# Minibinder design against a Coprobacillaceae phosphoesterase

Target sequence (possibly a single domain of the phosphoesterase): MRILLISDTHMYNEKMDHILEHEKYDIVIHCGDISVDEDDPHLKKMLVVQGNHDQSFLPITIKKNIDGYHCLITHGQKFDVYRGYDKLSQYMDNNDLQICFHGHTHVPTYIHQNNEIFINPGSVMINRAEYGFGTYAIVEIHQKNINVEFHHADTFEIVDMKIINEGMKILEEFKKLLK

Starting binder sequence: MSSEEDYTPEEKLEVLERFYNRAVENNDLDLADDLDEMFQELFEDEDISEETREKGEELYEKFLEFVEEALQ

Computed backbone of the complex, before any changes:
Amino acid sequence: MRILLISDTHMYNEKMDHILEHEKYDIVIHCGDISVDEDDPHLKKMLVVQGNHDQSFLPITIKKNIDGYHCLITHGQKFDVYRGYDKLSQYMDNNDLQICFHGHTHVPTYIHQNNEIFINPGSVMINRAEYGFGTYAIVEIHQKNINVEFHHADTFEIVDMKIINEGMKILEEFKKLLK
Amino acid sequence: MSSEEDYTPEEKLEVLERFYNRAVENNDLDLADDLDEMFQELFEDEDISEETREKGEELYEKFLEFVEEALQ
């Protein structure tokens, strides 16, 4: 299963459309803050959850089985992801969920924690660490193997994981500000 | 014990100032809404000095002005 994972596109539907045209995928998942009306044709092309800037016709969560993994799709705000993953992990434990796709922080993220996996593609618009550009992710799941690539939203080139890992350090700064 | 894990109020202010500068550089208007709770945690810190509170309030006003100007 090849997943195009996008989030926090806000007013940048043209960039999202260029990504959709460029990439190959089996499904598209949008983790919220899409900022579209209920009749927008994008809603027929992808799985979409409600972000904090979206209207209430979108679901808060989607649960989906993908190649033997029980997956959660959610924006993250309702689970207070700026304070870390404890609330989200507790929900996943209670619902037997193994992978979470989320957004909200505008920080591309790939974390393994307590047999759970958290993947945030970042924002197509612009990310908050020292990037200066937006991102999306390609997630491949096959026979319990998971591969995650992050891509530059404008050039479509793969972003080196050293850059992604360095950028994730801002999440600890957010967390410490909230202690 | 936890002093090196936790930010002092002065460290919180330094981090928030860096986030303000980043928001201005990148025109990231949504960051203001996400940071509001973080500013409130700074102002509610029991160890905050008057000097640090004053500087934090000035930074918070700049942040709100940045958002307001961009909406015009």
């Amino acid at each position: 299963m090849r997943i195009l994972l996008i989030s926090d596109t806000h007013m940048y539907n043209e960039k999202m459309d260029h990504i959709l045209e460029h990439e190959k995928y089996d499904i598209v998942i949008h983790c919220g803050d899409i900022s579209v009306d209920e009749d927008d044709p994008h809603l027929k092309k992808m799985l979409v959850v409600q972000g904090n800037h979206d209207q209430s016709f979108l679901p808060i969560t989607i649960k989906k089985n993908i190649d033997g993994y029980h997956c959660l799709i959610t924006h993250g705000q309702k689970f207070d992801v700026y304070r870390g993953y404890d609330k989200l992990s507790q929900y996943m434990d209670n619902n037997d969920l193994q992978i979470c796709f989320h957004g909200h922080t505008h920080v591309p993220t790939y974390i393994h924690q307590n047999n759970e996996i958290f993947i945030n593609p970042g924002s197509v618009m612009i990310n908050r660490a020292e990037y200066g550009f937006g991102t999306y992710a390609i997630v491949e799941i096959h026979q319990k193997n998971i591969n995650v690539e992050f891509h530059h939203a404008d050039t479509f080139e793969i972003v080196d994981m050293k850059i992604i890992n360095e950028g994730m350090k801002i999440l600890e700064e957010f967390k410490k500000l909230l202690k | 014990m936890s002093s090196e894990e936790d930010y002092t109020p002065e460290e919180k202010l330094e981090v928030l100032e860096r986030f303000y500068n980043r928001a201005v550089e990148n025109n990231d208007l949504d960051l203001a809404d996400d940071l509001d709770e973080m500013f409130q945690e700074l102002f509610e810190d029991e160890d905050i000095s008057e000097e640090t509170r004053e500087k934090g309030e000035e930074l918070y006003e700049k942040f709100l002005e940045f958002v307001e100007e961009a909406l015009q």

All structures and binding effects on this page are computed, and none has been measured.

## 1. E5D+E41Q

Binder loop residue E5 only grazes target K176. E41, in helix 2, forms a salt bridge with target R83 and rests against L178.

Relative to the parent sequence, E5D+E41Q is predicted to leave complex formation essentially unaffected, and the parent is kept. D5 makes a backbone hydrogen bond to K176, while the neutral Q41 stays against L178 without the salt bridge. Either that bridge contributes little or the new bond offsets its loss.

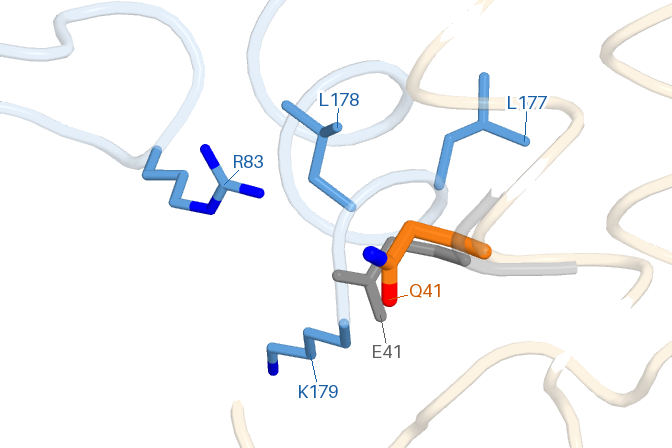
E41Q near target R83, L177, L178 and K179, with the old side chain in gray, the new one in orange and target residues in blue. The close-ups each come from a single predicted structure, whose polar contacts are dashed; only those that persist from model to model count as bonds in the text.

## 2. Y7L+V15W+M38Y

Binder Y7, in a loop, lies against target E173, K176 and L177, and V15 in helix 1 touches E173 and L177. M38 in helix 2 fits among target Y82, F174, L177 and L178.

With these replacements, the binder's hold on the target is expected to loosen greatly, so the parent stays. No reliable bound structure emerges. All three positions meet L177, and shrinking one side chain while enlarging the others may spoil the fit around it.

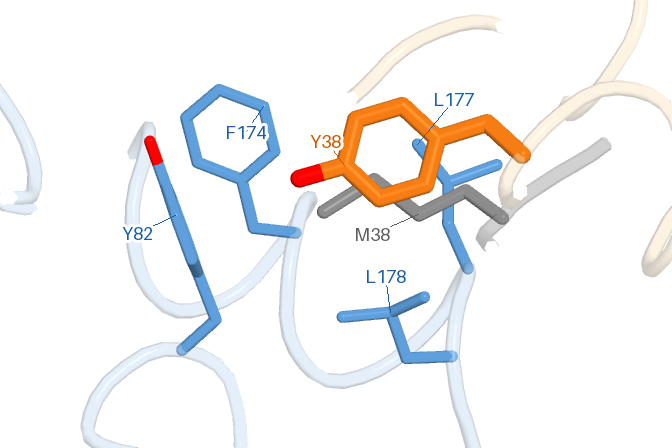
M38Y with target Y82, F174, L177 and L178.

## 3. K12A+R18L+E37D

In helix 1, binder K12 lies along target L177 and hydrogen bonds to the K179 backbone, while R18 forms a salt bridge with target E173. Binder E37, in helix 2, pairs with target R83 and touches L178.

The predicted outcome is a large loss of affinity, and the variant is dropped. Its placement on the target is uncertain. Alanine and leucine cannot make the polar side-chain contacts of lysine and arginine, and aspartate has less reach than glutamate, so any of the three could contribute.

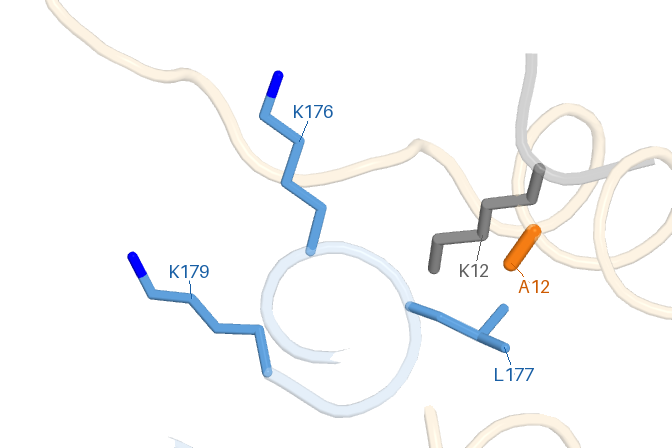
K12A with target K176, L177 and K179.

## 4. D34E+E37R

Binder D34, in helix 2, sits against target Y82, hydrogen bonds to it and forms a salt bridge with R128. One turn along, E37 pairs with target R83 and touches L178.

Compared with the parent, D34E+E37R is predicted to disfavor complex formation and is not kept. E34 touches Y82 and L178 but loses the polar bonds, and R37 brings a positive charge close to R83. Binder K12, L16 and M38 also lose contacts, although D30 gains a hydrogen bond to target H53. Lost charge pairing and new repulsion are plausible causes.

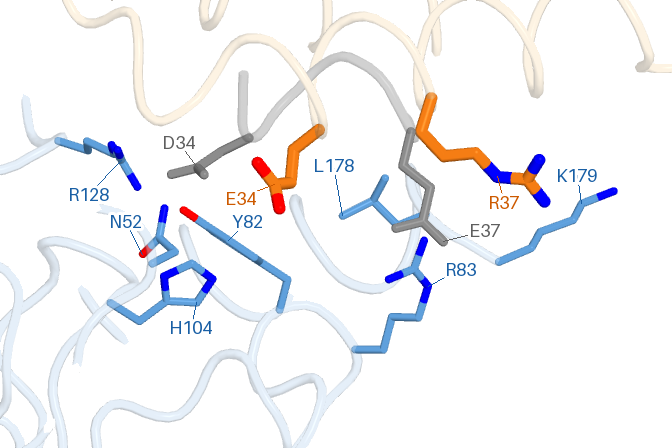
D34E+E37R with nearby target residues, including Y82, R83, R128 and L178.

## 5. K12R+R22K+E37D

Binder K12 contacts target L177 and the K179 backbone, and E37 contacts R83 and L178. R22, in helix 1, hydrogen bonds to the backbone of target R128 and forms a salt bridge with E130.

With all three replaced, the modelled hold loosens sharply, and the parent stands. The complex cannot be modelled with confidence. Every charge is preserved, which suggests that side-chain length or shape matters somewhere in this set. E37D and a change at K12 recur from variant 3, but neither is isolated.

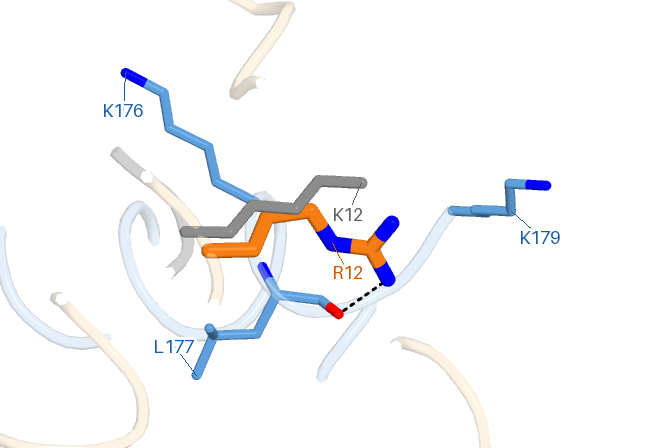
K12R with target K176, L177 and K179.

## 6. E5D+R18E

Binder E5 brushes target K176, and R18 forms a salt bridge with target E173.

For E5D+R18E, the prediction is a large drop in affinity, so the parent is retained. No dependable binding arrangement is found. Since E5D is tolerated in variant 1, R18E is the likelier cause. It removes the salt bridge and would set one carboxylate against another.

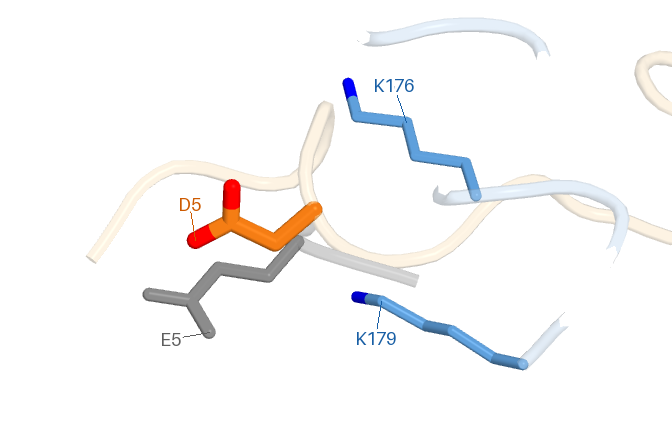
E5D with target K176 and K179.

## 7. D33L+M38W

Both positions are in binder helix 2. D33 makes only marginal contact with target H53, whereas M38 nestles among Y82, F174, L177 and L178.

Against the parent, D33L+M38W appears in the prediction to leave complex formation about the same, and it is not carried forward. L33 remains peripheral, and W38 keeps methionine's partners. Binder R22 gains contact with target R128 and A129, while F19 loses L177, E37 loses L178 and D30 loses its hydrogen bond to H10. The patch seems to accommodate a large ring, so bulk at 38 alone is unlikely to explain variant 2.

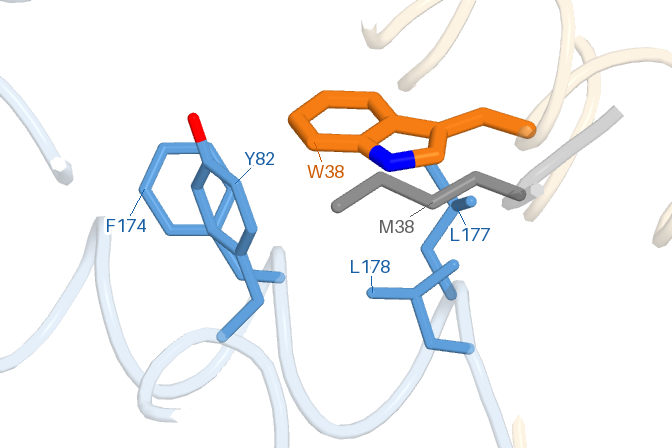
M38W with target Y82, F174, L177 and L178.

## 8. M38L+E41F

Binder M38 touches target Y82, F174, L177 and L178, and E41 touches L178 while pairing with R83.

With M38L+E41F present, the binder's grip is expected to stay much as it is, and the parent remains. L38 reaches only F174 and L178, F41 finds no lasting partner, and binder D34 loses its salt bridge to R128. New contacts may compensate, as binder R22, D30 and L31 meet target A129, H106 and F174, respectively.

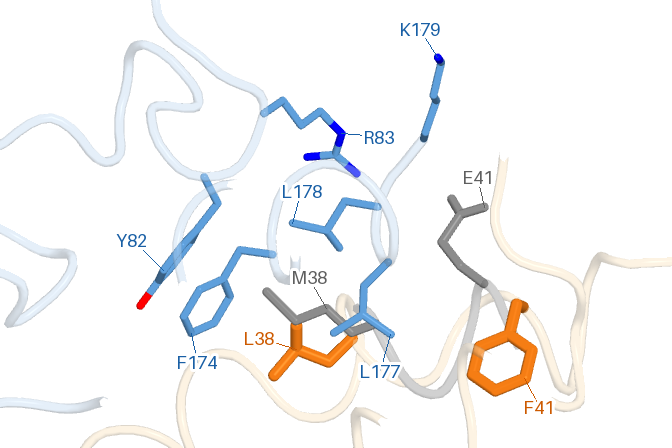
M38L+E41F with nearby target residues, including Y82, R83, F174 and L178.

## 9. R18H+F19T

Binder R18 pairs with target E173. Its helix 1 neighbor F19 spreads across the target helix, touching I170, E173, F174 and L177.

The computed outcome is a steep loss of affinity, and the variant is discarded. It has no trustworthy bound model. Threonine is too small to cover the surface that phenylalanine does, and the shorter, mostly neutral histidine is a poor partner for E173. Both changes may contribute.

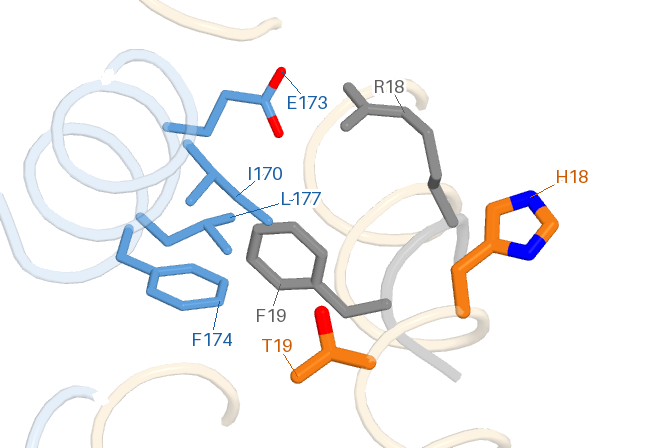
R18H+F19T with target I170, E173, F174 and L177.

## 10. D33S+E37F

Binder D33 skims target H53, while E37 forms a salt bridge with R83 and lies against L178.

Relative to the parent, D33S+E37F is predicted to have little effect on complex formation and is not adopted. S33 has no persistent target contact, and F37 keeps only L178. Binder R22 gains contact with target R128 and A129, while D30 approaches the like-charged target D8. The bridge to R83 thus seems dispensable here, perhaps because the ring offers nonpolar contact in exchange.

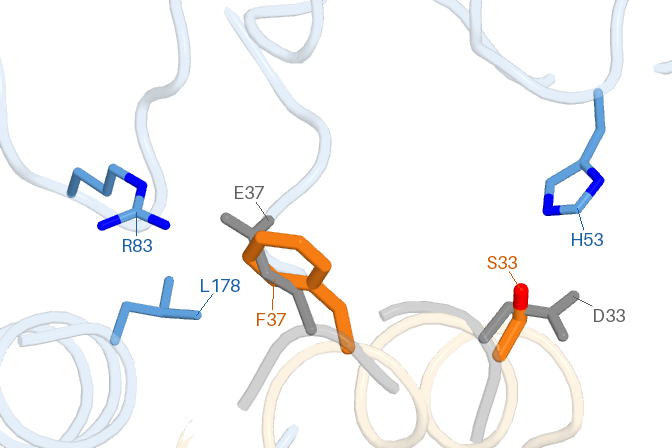
D33S+E37F with target H53, R83 and L178.

## 11. R22Q+E41V

Binder R22 bonds to the backbone of target R128 and pairs with E130. E41 pairs with target R83 and touches L178.

With R22Q+E41V, the hold is predicted to tighten, and this variant becomes the parent sequence. Q22 rests against A129 and hydrogen bonds to its backbone and to E130, while V41 keeps the L178 contact. A neutral amide may fit this arginine-bearing loop better, and valine is a natural neighbor for leucine. The two contributions cannot be separated.

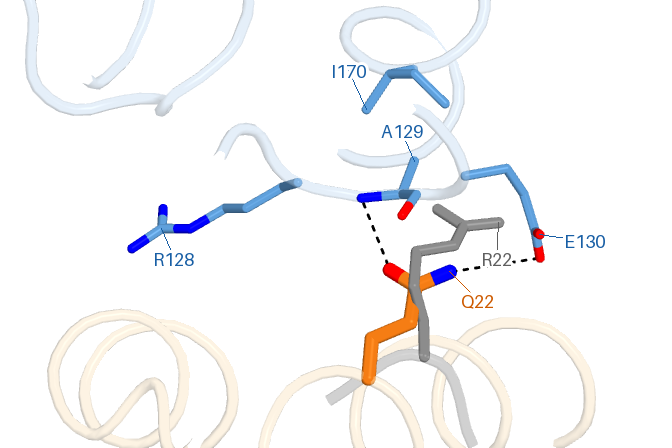
R22Q with target R128, A129, E130 and I170.

## 12. D28I+D30E

Binder loop residue D28 forms a salt bridge with target R128. In the new parent, helix 2 residue D30 also pairs with R128, touches H10 and H53, and hydrogen bonds to H53 and H106. It also lies near the negative charges of target D8 and D33.

The predicted outcome for D28I+D30E is a loss of affinity, so the parent is unchanged. I28 touches I126, and E30 touches H10 and M125. Binder L31 gains target H106, while L16 loses L177. Neither replacement pairs with R128, and nonpolar contact probably fails to make up for the lost polar bonds.

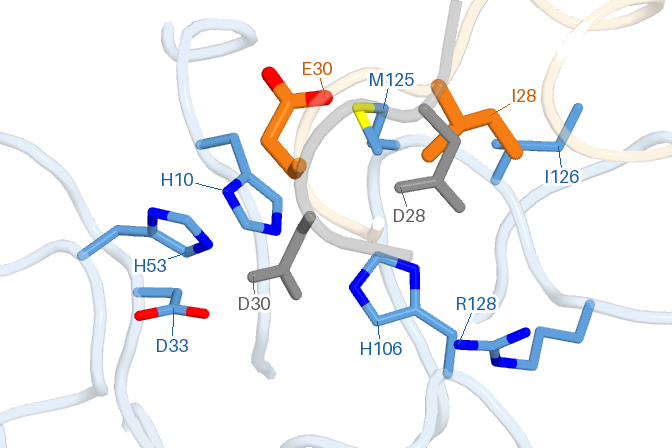
D28I+D30E with nearby target residues, including H10, H53, H106, M125, I126 and R128.

## 13. N26R+D30S

Binder N26, in helix 1, touches target I126. D30 bonds to target H53, H106 and R128, close to the acidic target residues D8 and D33.

Relative to the parent, N26R+D30S is predicted to favor complex formation, and it becomes the new parent. R26 keeps I126 and hydrogen bonds to the backbone of N127, A129 and E130. S30 hydrogen bonds to R128, and binder Q22 trades contact with A129 for R128. Arginine's reach probably helps it grip the loop backbone, while serine may relieve repulsion without abandoning R128. Either or both could account for the gain.

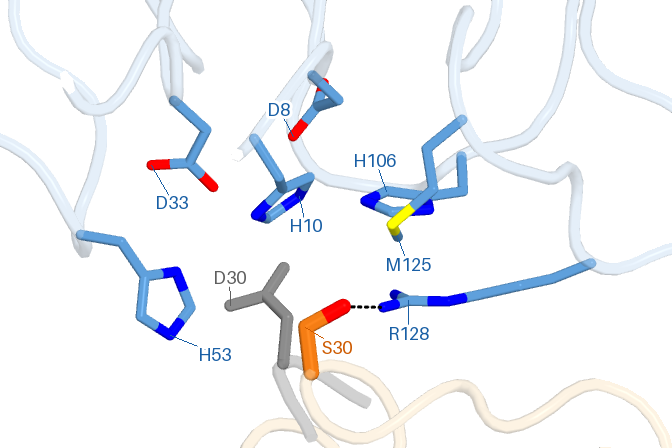
D30S with nearby target residues, including D8, H10, D33, H53, H106 and R128.

## 14. K12P+R18Q+V41Y

Binder K12 contacts target L177 and the K179 backbone, R18 pairs with E173, and V41 touches L178.

With these replacements, the hold is expected to loosen drastically, and the parent is kept. The binder cannot be placed reliably. Proline may distort helix 1, and glutamine cannot form the salt bridge to E173. An aromatic at 41 is tolerated in variant 8, making V41Y the weaker suspect.

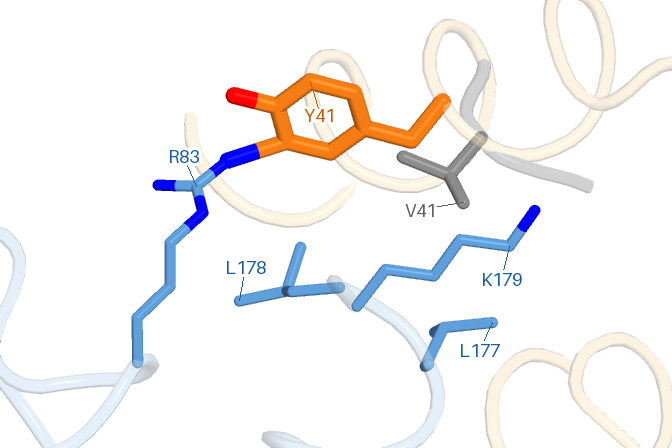
V41Y with target R83, L177, L178 and K179.

## 15. S2E+D33E+V67I

Binder S2, in the N-terminal loop, and V67, in helix 3, make no sustained target contact. Binder D33 only just reaches target H53.

The predicted outcome is a gain of affinity, and the variant takes over as parent. E33 hydrogen bonds to H53, and binder L31 gains contact with target F174. Glutamate's extra methylene plausibly supplies reach that aspartate lacks and a hydrogen bond that leucine and serine do not make here. E2 and I67 stay clear of the target, though indirect effects cannot be excluded.

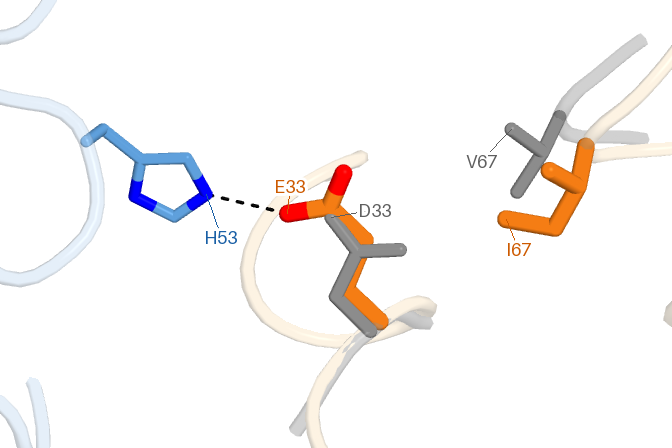
D33E+V67I, with target H53 drawn.

## 16. D36I+D45S+E68D

Binder D36 in helix 2, D45 in a loop and E68 in helix 3 have no regular contact with the target.

Relative to the parent, this variant is predicted to leave complex formation about the same, and it is not kept. The new side chains also stay off the target, which probably explains the lack of effect. Binder F19 loses contact with target E173 at no evident cost.

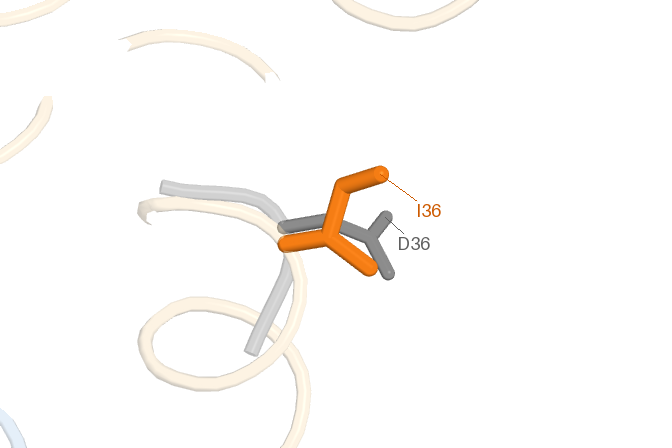
D36I, with no target residue close enough to be drawn.

## Final design

The best design is variant 15, which carries S2E+R22Q+N26R+D30S+D33E+E41V+V67I. It is predicted to bind far better than the starting design, with a confidently modelled interface.

Final binder sequence: MESEEDYTPEEKLEVLERFYNQAVERNDLSLAEDLDEMFQVLFEDEDISEETREKGEELYEKFLEFIEEALQ

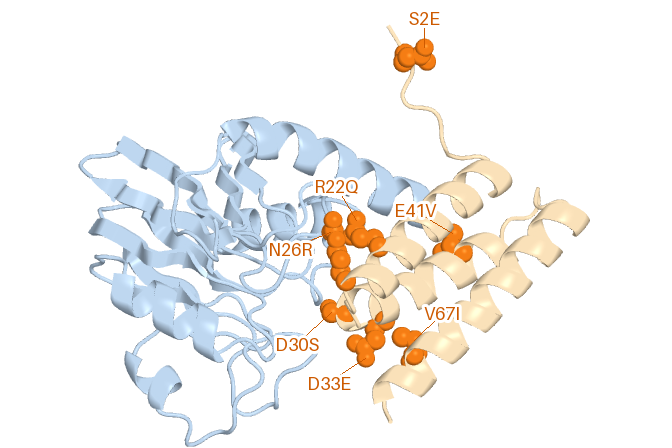
The whole final complex, with the target in pale blue, the binder in pale orange and side chains that differ from the start as orange spheres.

## What the predictions favor

The predictions favor nonpolar coverage of the target helix around F174, L177 and L178, supplied by binder Y7, V15, L16, F19, L31 and M38. Position 38 accepts methionine, leucine or tryptophan in the combinations tried, and a small valine suffices at 41. Binder R18, opposite target E173, and K12, against L177 and K179, are best retained. Every variant changing either fares far worse, although always alongside other replacements.

Target loop I126 to E130 appears to suit polar partners: glutamine at binder 22, arginine at 26 for the loop backbone, and D28, S30 and D34 around R128. A small neutral side chain at 30 avoids the target's nearby acids, and glutamate at 33 reaches H53.

The predictions argue against an acid facing target E173, a base facing R83, and stripping R128 of its partners. They also urge caution with shortening binder F19 or E37 and with reshaping several side chains around target L177 at once.